User: Which surface of the target, an HTH MarR-type domain-containing protein from Sphingomonas, does this 64-residue minibinder cover?
Target: MNRFQDHPVFVSEDALPQPLSSAELRDLRKLLDREKQRQSIANIGELSGRADGKVNYANLAERIYRARRDRERVFDDSIFADPAWDLLLDLFIRSERNEQVSISSACHASSVPEATALRYLKVLTEKKYVERISHPNDRRSTTLRMTPLGTNLMTEWLEHFRANR
Starting binder: SYNPRVVRMIFRGIRRTFLTSVRRMRGRRLRRLKYNFYMARRYYREGDYGMFLDYGSELLDILE

Backbone model:
Amino acid sequence: MNRFQDHPVFVSEDALPQPLSSAELRDLRKLLDREKQRQSIANIGELSGRADGKVNYANLAERIYRARRDRERVFDDSIFADPAWDLLLDLFIRSERNEQVSISSACHASSVPEATALRYLKVLTEKKYVERISHPNDRRSTTLRMTPLGTNLMTEWLEHFRANR
Amino acid sequence: SYNPRVVRMIFRGIRRTFLTSVRRMRGRRLRRLKYNFYMARRYYREGDYGMFLDYGSELLDILE
Repeated sequence: MNRFQDHPVFVSEDALPQPLSSAELRDLRKLLDREKQRQSIANIGELSGRADGKVNYANLAERIYRARRDRERVFDDSIFADPAWDLLLDLFIRSERNEQVSISSACHASSVPEATALRYLKVLTEKKYVERISHPNDRRSTTLRMTPLGTNLMTEWLEHFRANR
Repeated sequence: SYNPRVVRMIFRGIRRTFLTSVRRMRGRRLRRLKYNFYMARRYYREGDYGMFLDYGSELLDILE
């Protein structure tokens, strides 16, 4: 198969996906690293520099969430687990951004097995921090959303976190 | 600012790498791969290309 030799690696559209070669993966990494370097400073300013003084809590929660995942690069990730918190952070972020959230997608936000994540989702739903939204006539379309109670509690925590640094 | 054409090329490469790798992995490594891909895709769709590139980079690290 010589299609990758004749075309840029990212324009080939086969019916079944083919893996990138080692050379193509190296090129992908180089492209990614170059783009990261171009923009490393601008994004830091947006979190703290809003002229109207309003805090973007979704962006703050996202930084906290990402920092928690970054521990896996430094420490053995088998020693850290807080699925309820990871689920709350993810659902808060996506609810603030009006994203539809499937149960499966929410479970992937934590580093625990899906069955464990589902157990914590049930607890969060029972405490009314999170709600399930079922669609009439299509039970396969159940989605998740932060409740007003959950949103208010997360916003309060994020404000205390921001103010205390 | 980011080059949208280059960012799209990177996303297509990340997605293709994920789709061809996910079936050969299991356990915690698979969960890490899925997490990073879903986060990368989420940020790409939101236009937060800094976060997209960071999670995409982590996805590639998992495969090395």

Reply: A mostly helical one. Binder helix 1 lies along the target's Leu25, Leu28, Leu31 and Leu32, helix 2 reaches Tyr65 and the stretch from Ala109 to Pro113, and helix 3 faces Arg29, Lys36, Arg66 and Arg73. All structures and outcomes here are computed, with no experimental check.

User: What does the swap D54W do? Binder Asp54 forms salt bridges with target Lys36 and Arg66.

Reply: It is predicted to be neutral. Tryptophan loses the bridges but rests against Arg66, which may compensate. The starting binder remains the working design.

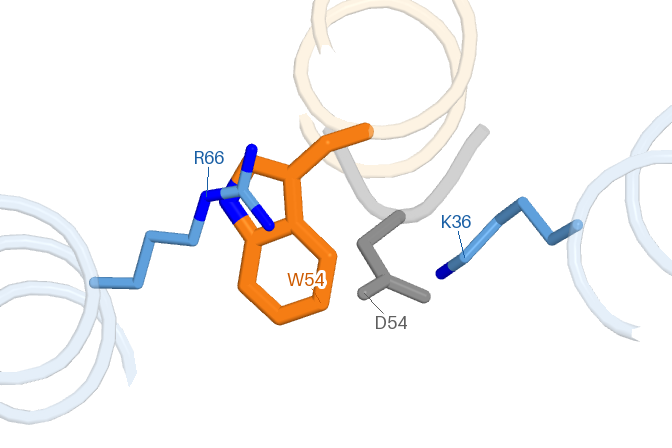
D54W beside target Lys36 and Arg66, with the old side chain gray, the new one orange and target residues blue. Throughout, dashed lines are the polar contacts of just the one model drawn; a bond that most other predictions lack is treated as absent in the text.

User: And R28L? Binder Arg28 only grazes target Ser78, Phe80 and Ser111.

Reply: Predicted affinity holds steady. Leucine just brushes target Asp77, so one marginal contact seems to replace another.

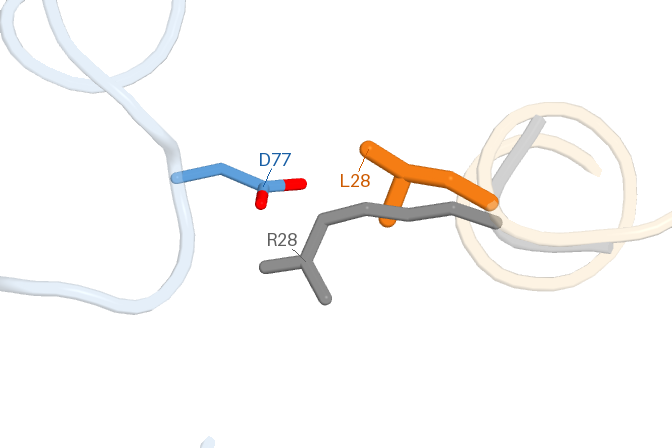
R28L near target Asp77, with the old binder laid onto the new pose.

User: Binder Leu60 nestles against target Leu28 and Arg29. What about L60K?

Reply: That design is disfavored by the calculation, which finds no reliable placement for it. A positive charge probably suits neither the greasy leucine nor the arginine.

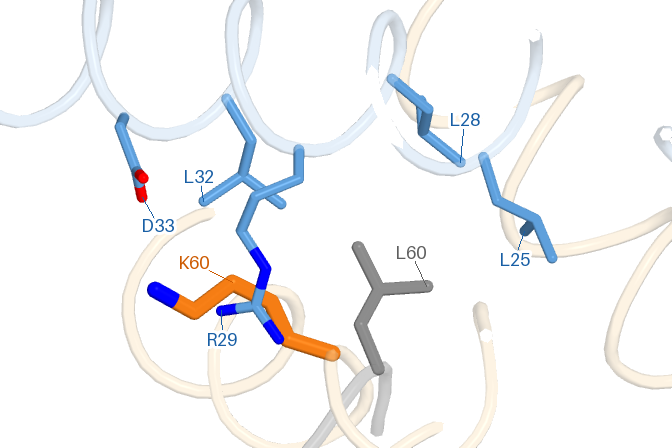
L60K laid onto the earlier pose, near target Leu28, Arg29 and Leu32.

User: Back at the lightly engaged binder Arg28, how does R28T fare?

Reply: The modelled interaction is about as strong. Threonine, like leucine, only skims target Asp77, suggesting this position contributes little.

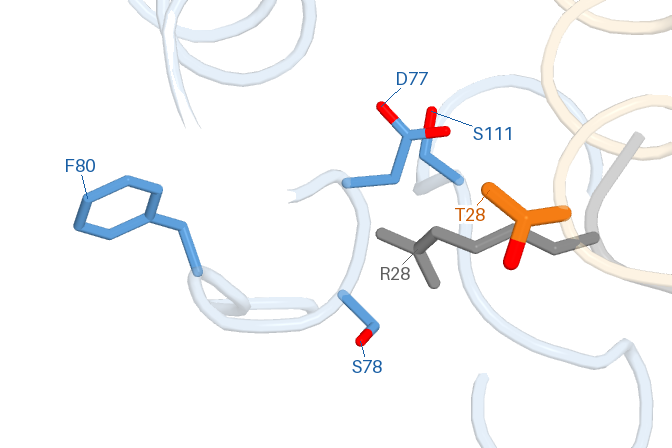
R28T with target Asp77, Ser78, Phe80 and Ser111.

User: S57F changes a binder serine that hydrogen-bonds to target Arg29. What happens?

Reply: The design is predicted to bind more weakly, and its position on the target becomes uncertain. Phenylalanine cannot keep that bond and may be too bulky here.

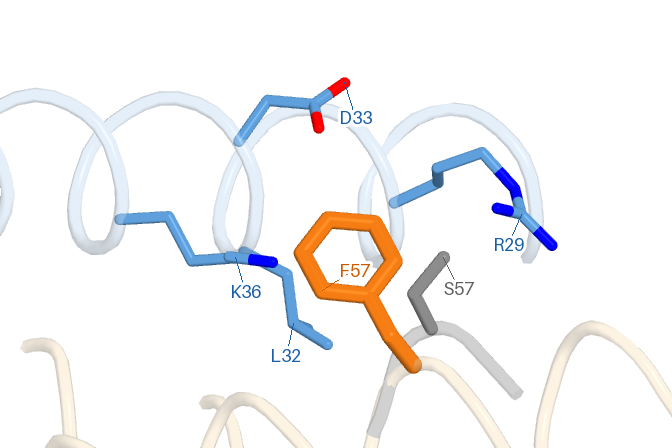
S57F among target Arg29, Leu32, Asp33 and Lys36.

User: What of N3D, where the binder's loop residue Asn3 hardly reaches target Glu35 and Arg38?

Reply: The calculation is indifferent. Aspartate stays equally remote, probably too far away for its charge to matter.

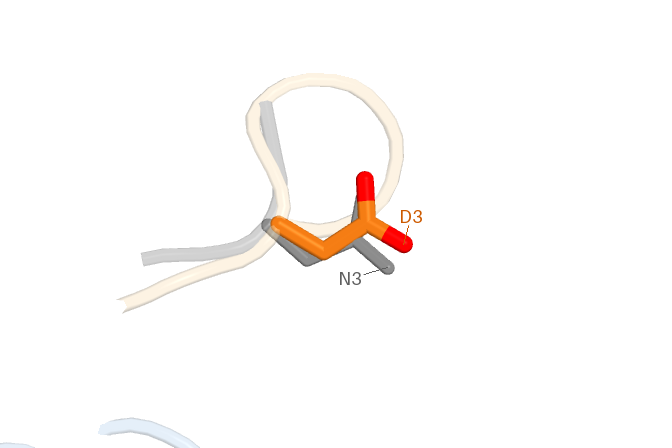
N3D, with the old binder laid onto the new pose and no target residue near enough to draw.

User: Binder Met9, in helix 1, has no consistent partner. Does M9F change anything?

Reply: Predicted affinity hardly moves. The ring meets target Leu31, but that contact apparently adds little.

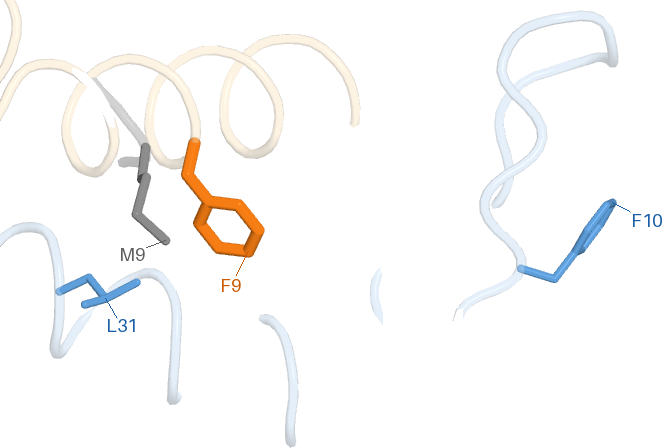
M9F with target Phe10 and Leu31.

User: How about E64V? The binder's terminal Glu64 pairs with target Arg29.

Reply: It is predicted to be neutral, although valine makes no lasting contact. A bridge at a chain end may be worth little, especially when binder Asp61 also pairs with Arg29.

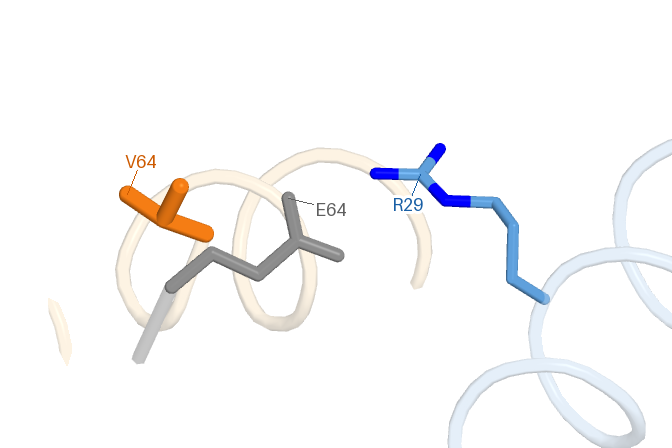
E64V beside target Arg29.

User: And M9Q, at that unpartnered binder methionine?

Reply: Modelled binding stays level. Glutamine also reaches target Leu31, while binder Ile10 loses touch with target Glu35. Position 9 seems to tolerate polar and nonpolar residues alike.

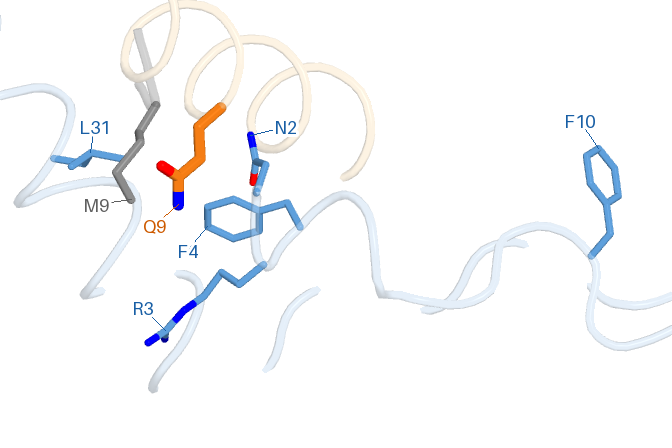
M9Q with target Phe4, Phe10 and Leu31.

User: Binder Gly13 makes faint contact with target Leu20 and Leu28. What does G13D do?

Reply: The calculation neither favors nor disfavors it. Aspartate fits against both leucines, and the cost of a charge there may cancel the added contact.

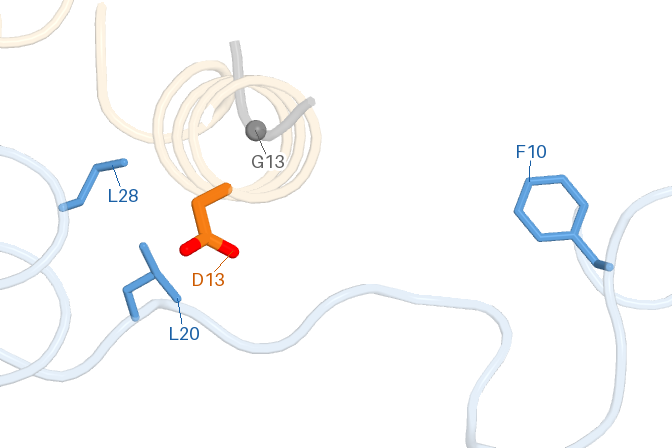
G13D with target Phe10, Leu20 and Leu28.

User: In binder helix 2, Tyr35 leans on target Tyr65 and Ala109. What about Y35R?

Reply: Predicted affinity rises, and this becomes the working design. Arginine lies against target Arg69, His108 and Ala109, forms a salt bridge with Glu72 and hydrogen-bonds to Ser111. The broader contact may explain the gain, despite Arg69's like charge.

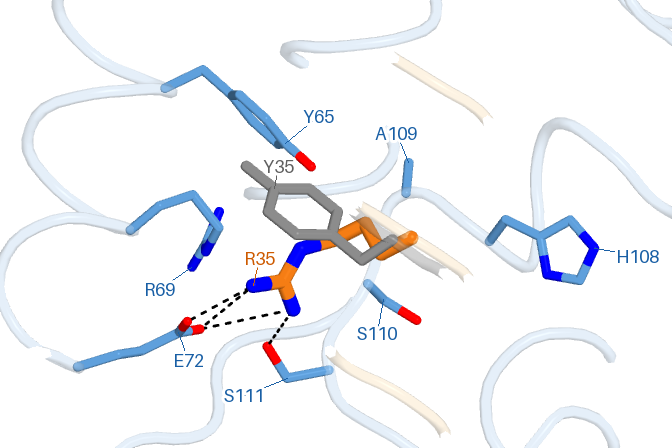
Y35R amid target Tyr65, Arg69, Glu72, His108, Ala109 and Ser111.

User: Binder Arg16 now touches target Leu20 and hydrogen-bonds to the backbone of Gln18 and Pro19. How does R16W compare?

Reply: It is predicted to bind about as tightly. Tryptophan keeps a bond to the Gln18 backbone and covers Pro17, Gln18 and Leu20, which looks like an even trade.

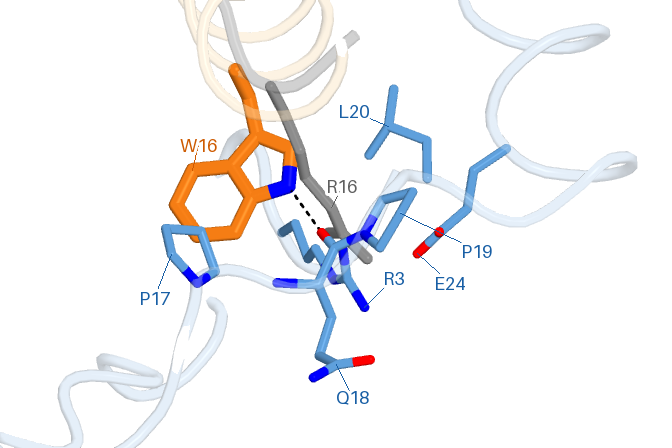
R16W along target Pro17, Gln18, Pro19 and Leu20.

User: E58D shortens binder Glu58, which forms a salt bridge with target Arg73. What follows?

Reply: The modelled interaction gets much stronger, making this the working design. Aspartate bridges both Arg66 and Arg73, though it sits near the target's acidic Asp70. Elsewhere, binder Asp54 gives up its bridge to Arg66, and binder Tyr43 meets target Glu62. The shorter side chain probably places its charge better between the arginines.

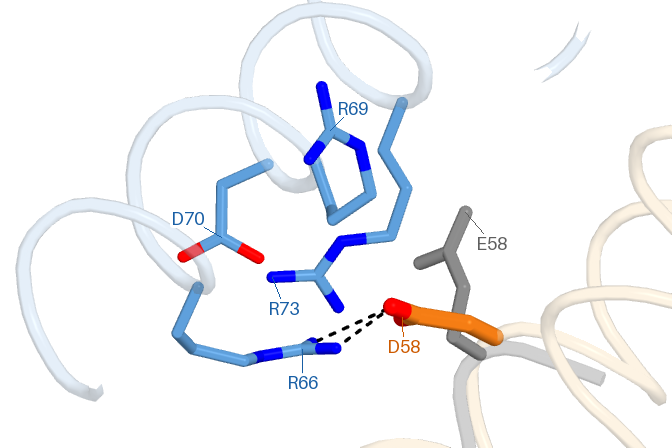
E58D with target Arg66, Arg69, Asp70 and Arg73.

User: What about R35L, given binder Arg35's bonds to target Glu72 and Ser111?

Reply: Predicted affinity is essentially unchanged, so arginine stays. Leucine loses those bonds and the like-charge pairing, yet touches Arg69, His108, Ala109 and Ser111. Filling this spot may therefore matter more than charge.

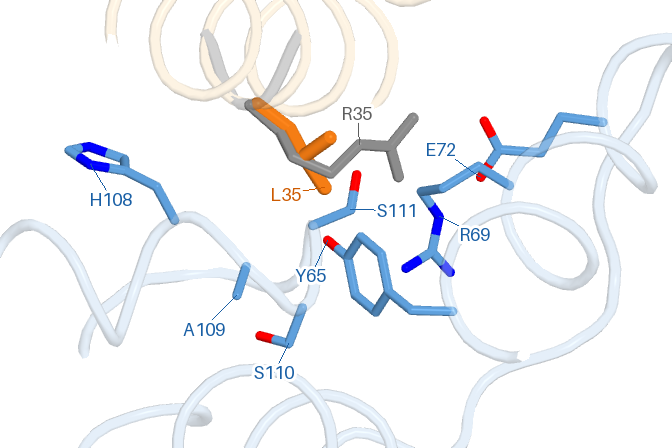
R35L with target Arg69, Glu72, His108, Ala109 and Ser111.

User: Binder Arg12 touches target Val11 and pairs with Glu13. What does R12N do?

Reply: It is predicted to be neutral. Asparagine keeps no regular partner, so those contacts appear dispensable.

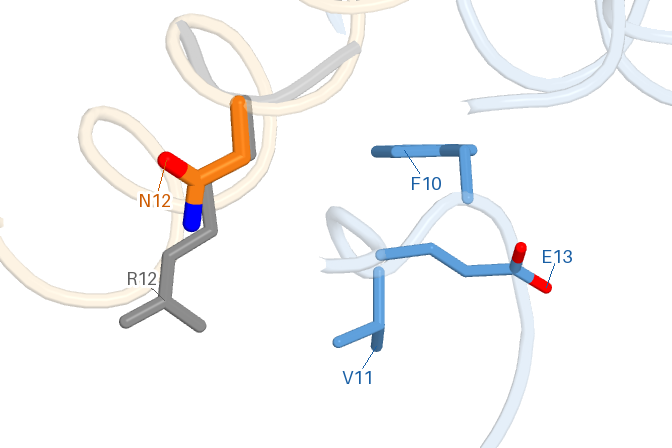
R12N near target Phe10, Val11 and Glu13.

User: And T17M? Binder Thr17 now only brushes target Leu20, Leu25 and Leu28.

Reply: Modelled binding stays much the same. Methionine settles against Leu20 and Leu25, and the contacts don't explain why that brings no gain.

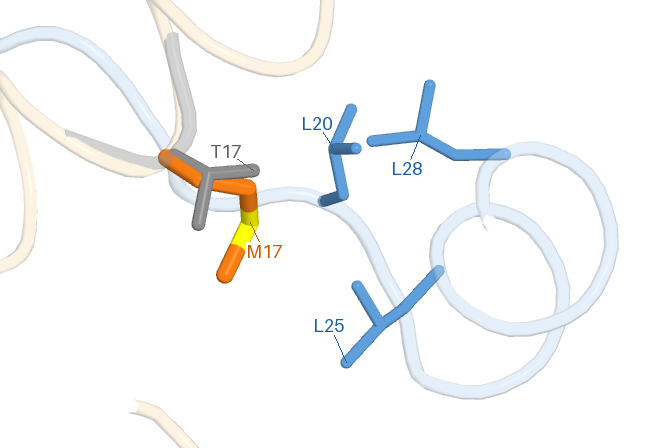
T17M with target Leu20, Leu25 and Leu28.

User: Binder Arg31 lies along target Ser111, Val112 and Pro113 and hydrogen-bonds to the Ser111 backbone. How does R31I fare?

Reply: It is favored by the calculation and joins the working design. Isoleucine loses the bond but touches the same residues, and binder Lys34 gains contact with target His108. A compact hydrophobic side chain plausibly suits this largely nonpolar loop better.

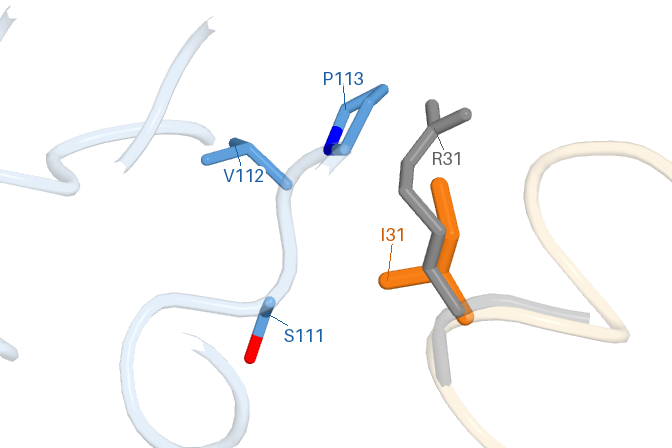
R31I against target Ser111, Val112 and Pro113.

User: Which design is best overall?

Reply: The one carrying R31I/Y35R/E58D, which is predicted to bind far more tightly than the start, with a confidently modelled interface.
Final binder: SYNPRVVRMIFRGIRRTFLTSVRRMRGRRLIRLKRNFYMARRYYREGDYGMFLDYGSDLLDILE

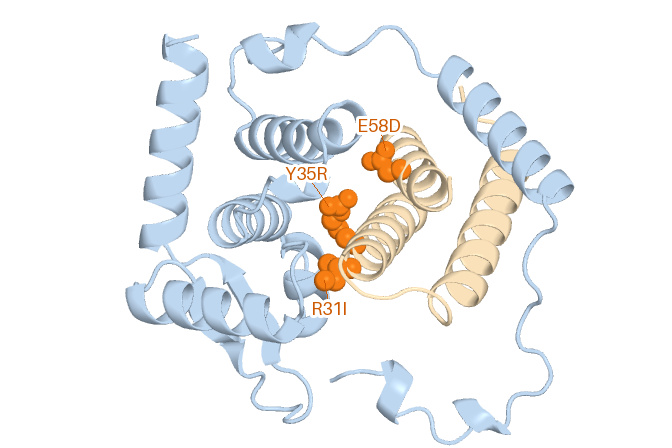
The final complex, with the target pale blue, the binder pale orange and side chains that differ from the start as orange spheres.

User: So what does this target want from a binder?

Reply: The predictions favor aspartate at binder position 58, between target Arg66 and Arg73, and isoleucine at 31, against the Ser111 to Pro113 loop. At 35 they favor a side chain that reaches target Arg69 and His108, with arginine and leucine comparable.

They also favor keeping hydrophobic Leu60 and small, polar Ser57 near target Arg29, so avoid lysine at 60 and phenylalanine at 57. Binder Val6 and Ile10 cover the target's leucine patch, and Asp61 pairs with its arginines, though no swap tests them. Binder positions 3, 9, 12, 13, 16, 17, 28, 54 and 64 tolerate the swaps tried, but an extra contact there does not by itself raise predicted affinity.